# Nanobody replacements against an Actinomycetota cupin domain-containing protein

Target sequence: MTFVEESPERLVMDVVWPRPGHRAAEHVHPSQEERWTVLEGRAAFAIGGVEHEAGPGETVVAPAGVRHLAWNPTDAPVRLRVELAPALRWRSFVERLFAGEDPVALLAEFADEVRRP

Starting nanobody (numbered sequentially, not by an antibody scheme): QVQLVESGGGLVQAGGSLRLSCAASGLAAELYLVGWFRQAPGKEREFVAAIDYDGGTDYADSVKGRFTISRDNSKNTQYLQMNSLKPEDTAVYYCAAVSNLLIYNRGKYHYWGQGTQVTVSS

Co-folded model of the target and the binder:
């Protein structure tokens, strides 16, 4: 994962989703819009309960307050650009989650920015 | 605190079957991908199988068709049914878990059990 841009107005990350294509846990950002632009491969999303697939060059948007989840539906890696607007503390959440901090505790600490539906 | 405890290992003849169990505590099951890894003496640890909360599965090519992973969310326990065992399946088998809230850090599981020995004799 690589942070491409960070300002109060937005956070931009480039990510790779490996196989296996397991569904991520559904969540909602109360005050942030999330965007995914597929750079390589294909990705799948459920936005407000409506499923979408996207290929290279395509963008999927989860508006603020709309529940969503995402996964890799294929046997190949997927490369994406992910944007959160505004940025808030999302970089800290991501870094701490991938450092192995307990997601239940992180969800409680970051409840103004991310919640389970 | 997350704890993973494996059981069900042992000695079995080639062609036989074993069922491994992994009991988890201290985790909210819907927030974790769970799976199995194995490590034979002198080899690197390798992926065996994984299952998400909704029952989606993945398997290493070497075990596909012979091993079946499952989970009982009411008991916070996952199982690995190993059929048609071969001497090459001899290894220590580790239960593992990783958050599935975001999928950005490929292949890095954060919680590990102590391991259970599986020995397949010819």
């Amino acid at each position: 994962m690589t942070f491409v841009e960070e300002s109060p107005e937005r956070l931009v990350m480039d990510v790779v989703w490996p196989r296996p294509g397991h569904r991520a846990a559904e969540h909602v950002h109360p005050s942030q819009e999330e965007r995914w632009t597929v750079l390589e491969g294909r990705a799948a999303f459920a936005i407000g309960g409506v499923e979408h697939e996207a290929g290279p060059g395509e963008t999927v948007v989860a508006p603020a307050g709309v529940r969503h989840l995402a996964w890799n539906p294929t046997d190949a890696p997927v490369r994406l650009r992910v944007e959160l607007a505004p940025a808030l503390r999302w970089r800290s959440f991501v870094e701490r989650l991938f450092a192995g901090e307990d997601p239940v505790a992180l969800l409680a600490e970051f409840a103004d920015e991310v919640r389970r539906p | 605190q997350v704890q993973l405890v494996e059981s069900g290992g042992g000695l079995v003849q080639a062609g036989g079957s074993l069922r491994l169990s992994c009991a988890a505590s201290g985790l909210a099951a819907e927030l974790y991908l769970v799976g199995w890894f194995r490590q034979a003496p002198g080899k690197e640890r390798e992926f065996v199988a994984a299952i998400d909360y909704d029952g989606g599965t993945d398997y290493a090519d070497s075990v596909k068709g012979r091993f079946t992973i499952s989970r009982d969310n009411s008991k916070n326990t996952q199982y690995l049914q190993m059929n048609s065992l071969k001497p090459e399946d001899t290894a220590v088998y580790y239960c593992a878990a990783v958050s599935n809230l975001l999928i950005y850090n490929r292949g890095k599981y954060h919680y590990w059990g102590q391991g259970t020995q599986v020995t397949v004799s010819s």

All structures and binding outcomes below were computed, and none was measured experimentally.

## S99V/H110V

In the binder's CDR3, S99 only grazed the target's L97 and P103, while H110 lay against F98 and G100 and hydrogen-bonded to the F98 backbone. With S99V/H110V, the binder was predicted to hold the target less firmly, so the starting design remained the current lead.

V99 made fuller contact with L97 and P103, but V110 hardly reached G100, and the binder's Y111 lost its bond to the G100 backbone. The extra packing probably could not repay those lost hydrogen bonds.

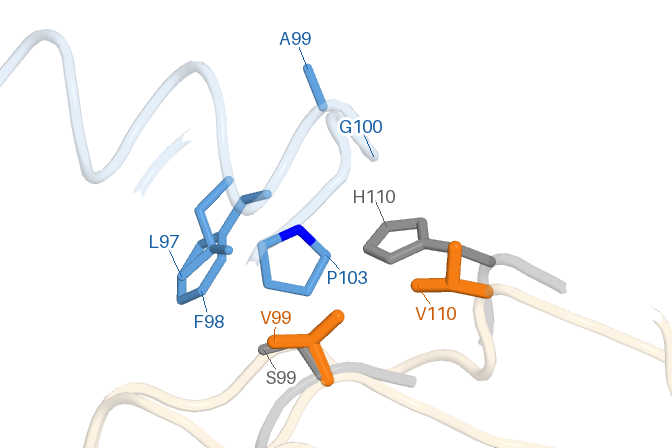
H110V and S99V near target L97, F98, G100 and P103, with old side chains gray, new ones orange and target residues blue. Here and below, any dashes link polar atoms that lie close in one sampled model; the text follows the consensus of the predictions, so the two can differ.

## G56V/L102Y/R106F

The backbone of CDR2's G56 hydrogen-bonded to target H22. In CDR3, L102 sat against target W90, L97 and F98, and R106 against P18. Due to these replacements, the modelled interaction was undermined.

Y102 reached new partners, hydrogen-bonding to target E34 and W90, but left L97 and F98. F106 added contacts with W17 and H22. Meanwhile, V56 and the binder's D52 both lost their bonds to H22, which may have outweighed the gains.

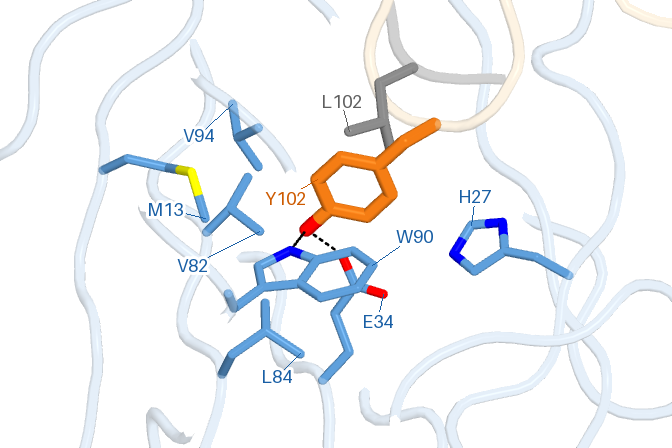
L102Y among target M13, H27, E34, W90 and V94.

## A50S/D52N

Both positions were in CDR2, facing target H22: A50 brushed it, and D52 leaned on it and formed a hydrogen bond. For the A50S/D52N mutant, predicted affinity rose, and it became the current lead.

S50 took over the bond to H22, while N52 stayed against the histidine and bonded to the backbone of target R23. A small hydroxyl suits an imidazole ring, and the pair plausibly helped by securing this target loop at two points.

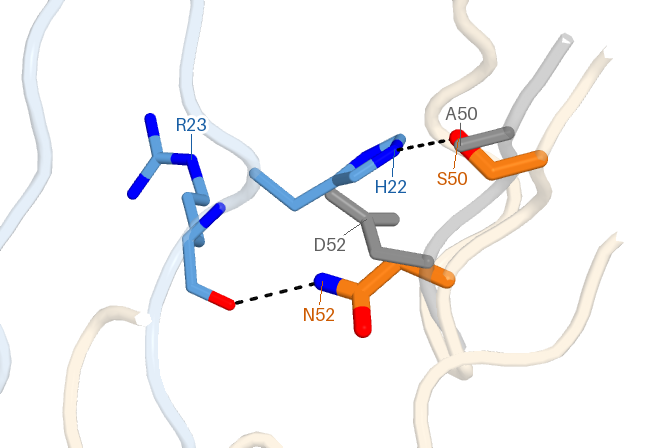
D52N and A50S beside target H22 and R23.

## S50A/N52D/I103G

This mutant reversed both CDR2 replacements and removed the side chain of CDR3's I103, which had rested on target W17, A24 and W71. Its affinity was predicted to sink below the current lead's.

A50 gave up the H22 bond, although D52 bonded to both H22 and the R23 backbone. G103 only skimmed W17 and A24. Losing hydrophobic cover over the tryptophans was a likely cost, though the reversions could also have contributed.

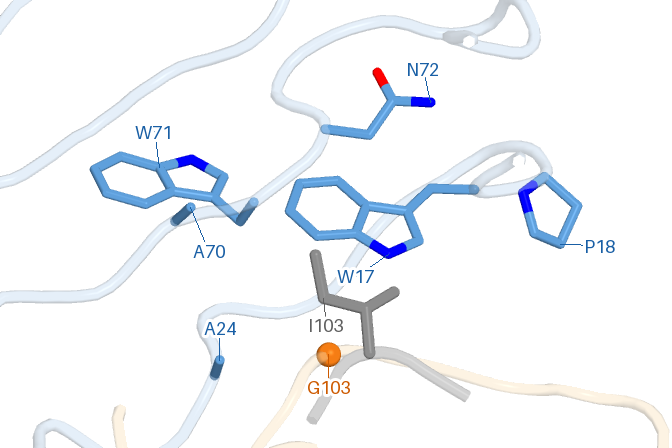
I103G beside target W17, A24 and W71.

## S99N/Y104F

In the current lead's CDR3, S99 contacted target P103 and Y104 contacted F98. With S99N/Y104F, the binder was expected to hold the target less firmly.

N99 added L97, and F104 added M1, V15 and V94, while the binder's Y32 lost its hydrogen bond to target D102. With so much contact gained, the model offered no clear explanation.

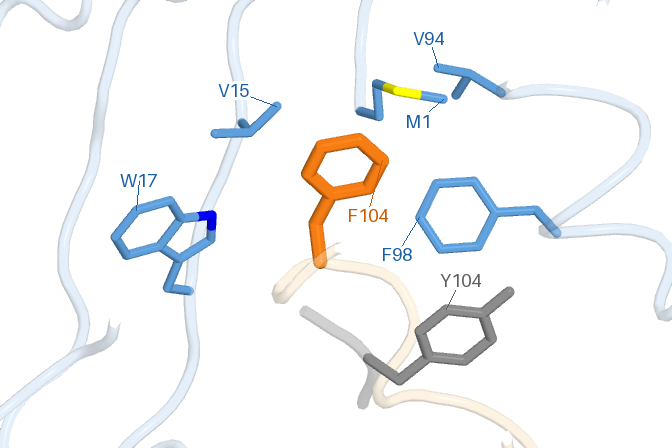
Y104F near target M1, V15, V94 and F98, with the old binder overlaid on the new pose.

## G56S/R106Y

The binder's G56 bonded to target H22 through its backbone alone, and R106 no longer had a lasting partner. Due to G56S/R106Y, the predicted interaction was reinforced, making this the current lead.

S56 kept the backbone bond and added a side-chain bond to H22. Y106 settled against target P18 and H22 and bonded to the R23 backbone. Both hydroxyls thus engaged the same loop, and either could have driven the gain, which came despite the loss of binder Y32's bond to target D102.

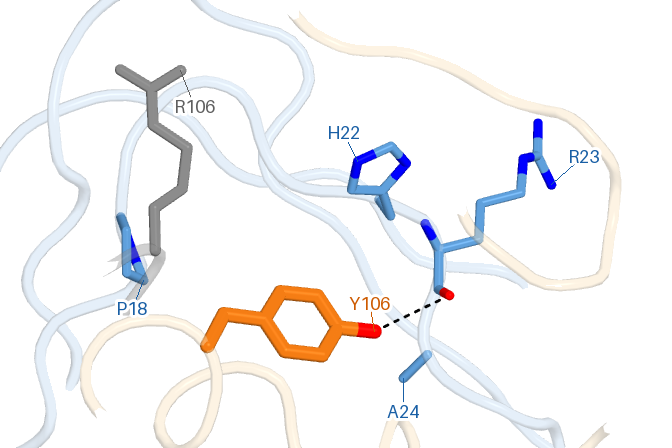
R106Y near target P18, H22 and R23, with the old binder overlaid on the new pose.

## Y32Q/Y59F

CDR1's Y32 lay against target P103, and CDR2's Y59 was at the very edge of R19. For this mutant, predicted affinity fell sharply.

The complex could not be modelled reliably, so there were no new contacts to interpret. Aromatic rings stack well on proline, making Y32Q the more obvious suspect, but it was not tested alone.

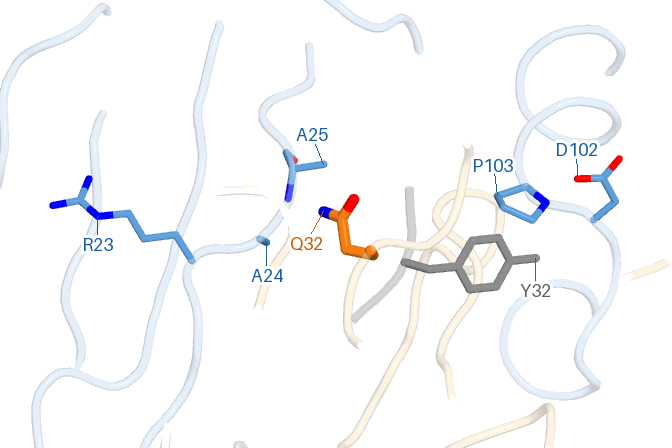
Y32Q near target D102 and P103, with the mutant overlaid on the earlier design's pose.

## Y32K/D58I/N105I

The binder's Y32 contacted target P103, D58 in CDR2 contacted P20, and N105 in CDR3 contacted L97 and F98. The mutant's affinity was predicted to sink far below the current lead's.

The nanobody adopted a different pose. I58 covered target P20, G21 and H22, and I105 met F93 and L97, but K32 found no stable partner. Losing the ring at 32 may again have mattered, although the changed pose made blame hard to assign.

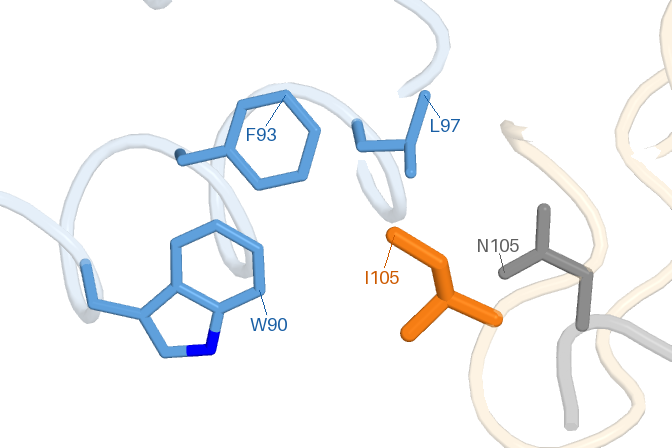
N105I near target W90, F93 and L97, with the old binder overlaid on the new pose.

## D58I/I103V/N105P

Here the binder's D58 touched target P20, I103 spanned W17, A24, A70 and W71, and N105 touched L97 and F98. With D58I/I103V/N105P, the binder was predicted to hold the target more firmly, and it took over as the current lead.

I58 spread across P20, G21 and H22, a stretch that plausibly suits a nonpolar side chain. V103 kept only W17, and P105 met V15 and F98. The binder's L101 gained target F93, while L102 gained W90 and F98. Proline may have shaped CDR3 to seat these leucines better.

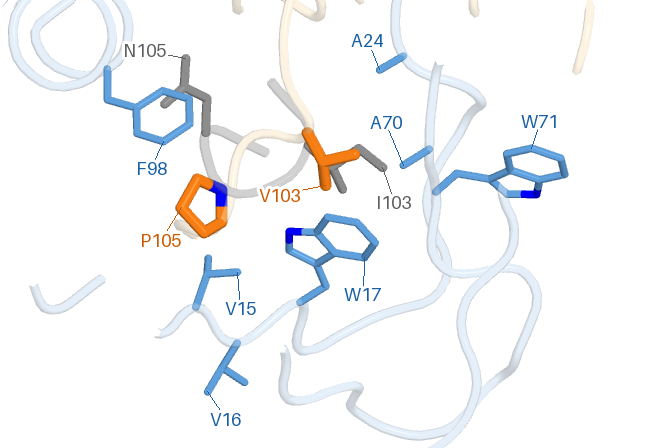
I103V and N105P near target V15, W17, W71 and F98.

## Y32F/N52K

The binder's Y32 rested on target P103, while N52 touched H22 and bonded to the R23 backbone. Due to Y32F/N52K, the modelled interaction was severely undermined.

F32 and K52 preserved those contacts. Elsewhere, binder S56 lost its backbone bond to H22, P105 left target V15, and Y106 lost a bond it had formed to the M1 backbone. A long, charged lysine may have disturbed the loop, but the contacts did not account for so large a drop.

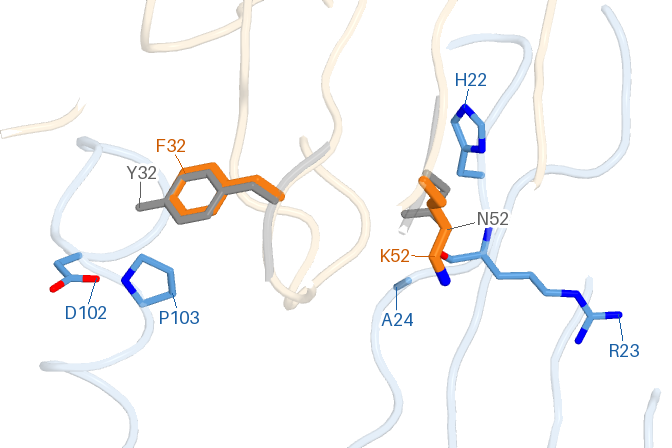
N52K and Y32F near target H22, R23 and P103.

## L31G/S50I/I51L

CDR1's L31 lay against target P103 and R116. In CDR2, S50 bonded to H22 and I51 just brushed it. For this mutant, predicted affinity fell steeply.

G31 retained only faint contacts, and L51 had no consistent partner. I50 pressed against H22 but could not hydrogen-bond, and binder S56 lost both of its bonds to that histidine. Weakening two separate patches together probably explained the result.

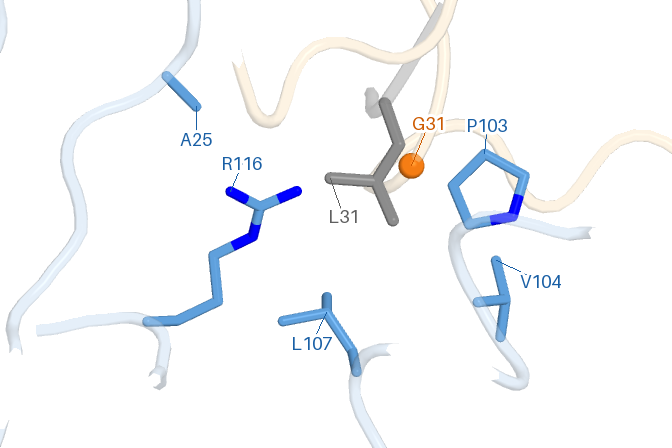
L31G near target P103, V104 and R116.

## L31D/S56L/S99I

The binder's L31 contacted target P103 and R116, S56 bonded to H22 through backbone and side chain, and S99 grazed L97 and P103. The mutant's expected affinity sank far below the current lead's.

The pose shifted. D31 formed a salt bridge with R116, and I99 met P103 and L107. However, L56 scarcely reached H22, binder N52 lost its R23 bond, and Y32 left P103. The new ion pair apparently could not compensate.

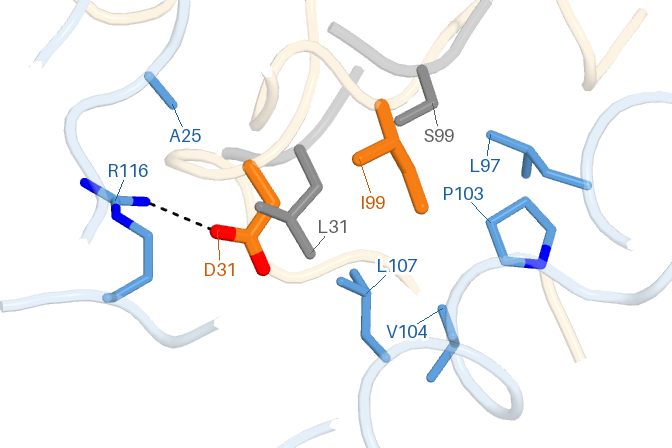
L31D and S99I near target P103, L107 and R116.

## S50A/I58D

These replacements restored two starting residues in CDR2, where S50 bonded to target H22 and I58 covered P20, G21 and H22. With S50A/I58D, the binder was predicted to hold the target less firmly.

A50 had no lasting contact, D58 reached only P20, and binder S56 lost its backbone bond to H22. This supported the value of S50 and I58 as a pair, without separating their contributions.

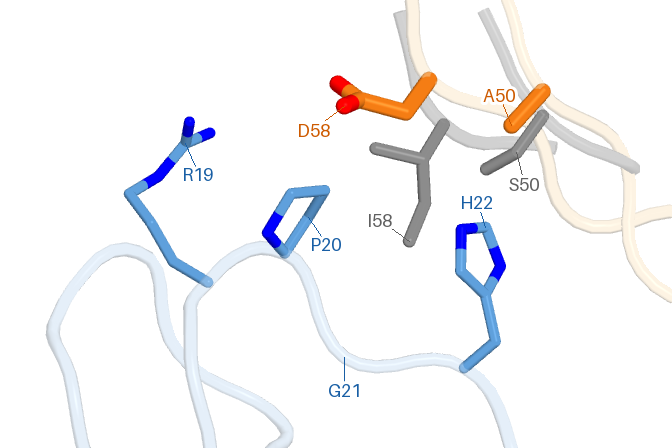
I58D and S50A beside target R19, P20, G21 and H22.

## A28M/S56A

CDR1's A28 lightly touched target V104, and CDR2's S56 was hydrogen-bonded to H22. Due to A28M/S56A, the predicted interaction was greatly undermined.

No dependable binding pose emerged. Alanine lacks the hydroxyl that bonded to H22, but earlier leads had managed with glycine there, so the bulkier M28 may also have interfered.

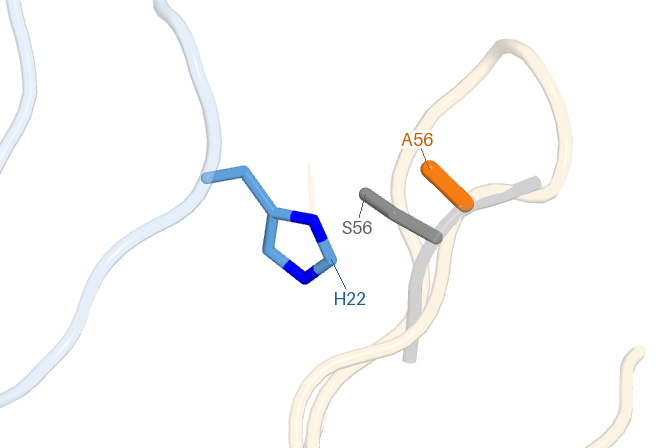
S56A beside target H22.

## A28L/S50N/T57Y

The binder's A28 skimmed target V104, S50 bonded to H22, and CDR2's T57 grazed H22. For this mutant, computed affinity fell by a wide margin.

L28 made only marginal contacts, neither N50 nor Y57 engaged the target consistently, and binder L31 lost target R116. Asparagine did not reproduce serine's bond, suggesting that size and geometry mattered at 50 as well as polarity.

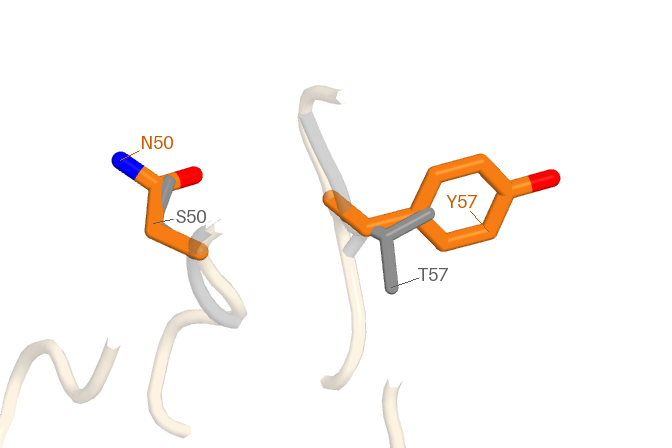
S50N and T57Y, with the old binder overlaid on the new pose and no target residue close enough to draw.

## I51N/S99W

Both binder residues made only glancing contacts, I51 with target H22 and S99 with L97 and P103. The mutant's affinity was predicted to sink far below the current lead's.

N51 remained peripheral. W99 lay against L97 and F98 and bonded to the L97 backbone, but binder L102 lost F98, L31 lost R116, and S56 lost its backbone bond to H22. Tryptophan may have crowded its neighbours, or a polar residue at the usually buried position 51 may have unsettled CDR2.

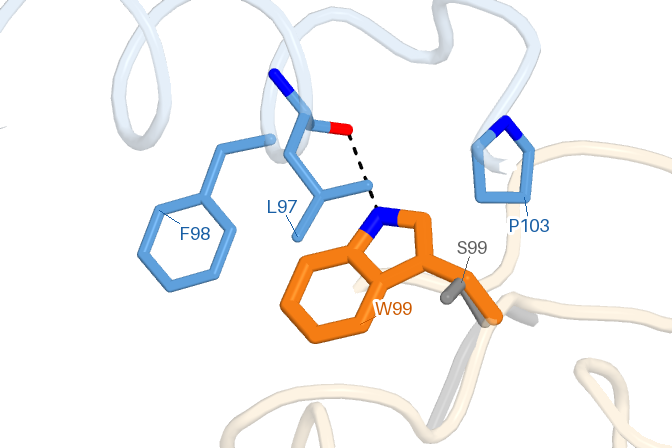
S99W near target L97, F98 and P103.

## N100R/Y104E

In CDR3, N100 formed a backbone-to-backbone hydrogen bond with target A25, and Y104 contacted F98. With N100R/Y104E, the binder was predicted to hold the target about as firmly, and the current lead was retained.

R100 kept the A25 bond, which needs no particular side chain, and added one to the R23 backbone. E104 still touched F98. Binder E30 gained a salt bridge with target R116, while S56 lost its backbone bond and P105 and Y106 each lost packing. Gains and losses seemingly cancelled.

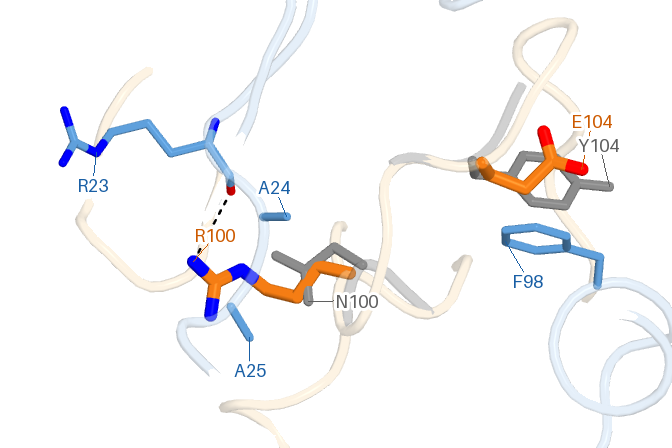
N100R and Y104E near target R23, A25 and F98.

## The final design

The best design overall carried A50S/D52N/G56S/D58I/I103V/N105P/R106Y. It had a confidently modelled interface and was predicted to bind far better than the start.

Final sequence: QVQLVESGGGLVQAGGSLRLSCAASGLAAELYLVGWFRQAPGKEREFVASINYDGSTIYADSVKGRFTISRDNSKNTQYLQMNSLKPEDTAVYYCAAVSNLLVYPYGKYHYWGQGTQVTVSS

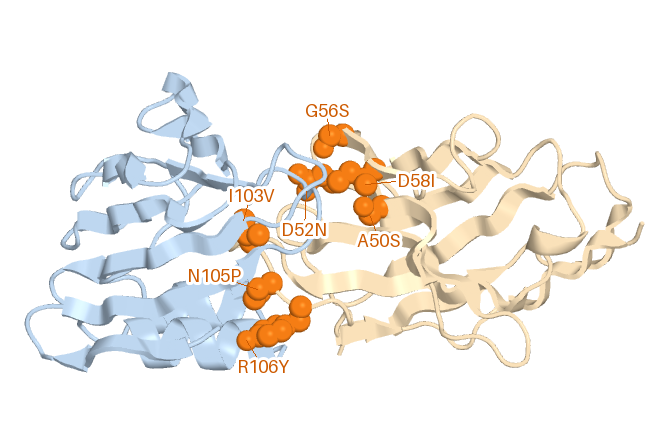
The whole final complex, with the target pale blue, the binder pale orange and side chains that differ from the start as orange spheres.

## What this target wants from a binder

Around target H22, the predictions favored compact hydrogen-bonding residues in CDR2: S50 and S56 for the histidine and N52 for the R23 backbone, with nonpolar I58 covering P20 to H22.

On the target's hydrophobic helical face, they favored binder L101 against F93, L97 and L107, and L102 against W90, L97 and F98. V103 covered target W17, while P105 and Y106 contacted F98. Binder H110 and Y111 bonded to the target backbone at F98 and G100, and L31 and Y32 covered P103. Positions 100 and 104 appeared more tolerant, at least when changed together.

The predictions disfavored mutants with larger residues at binder 50 or 99, aliphatic ones at 56, lysine at 52, glycine at 103, or any tested replacement of L31, Y32, L102 or H110. Because replacements always came in combination, these are leanings rather than proven single-residue effects. New contacts often came with worse predicted binding when existing ones were lost, especially the hydrogen bonds to target H22.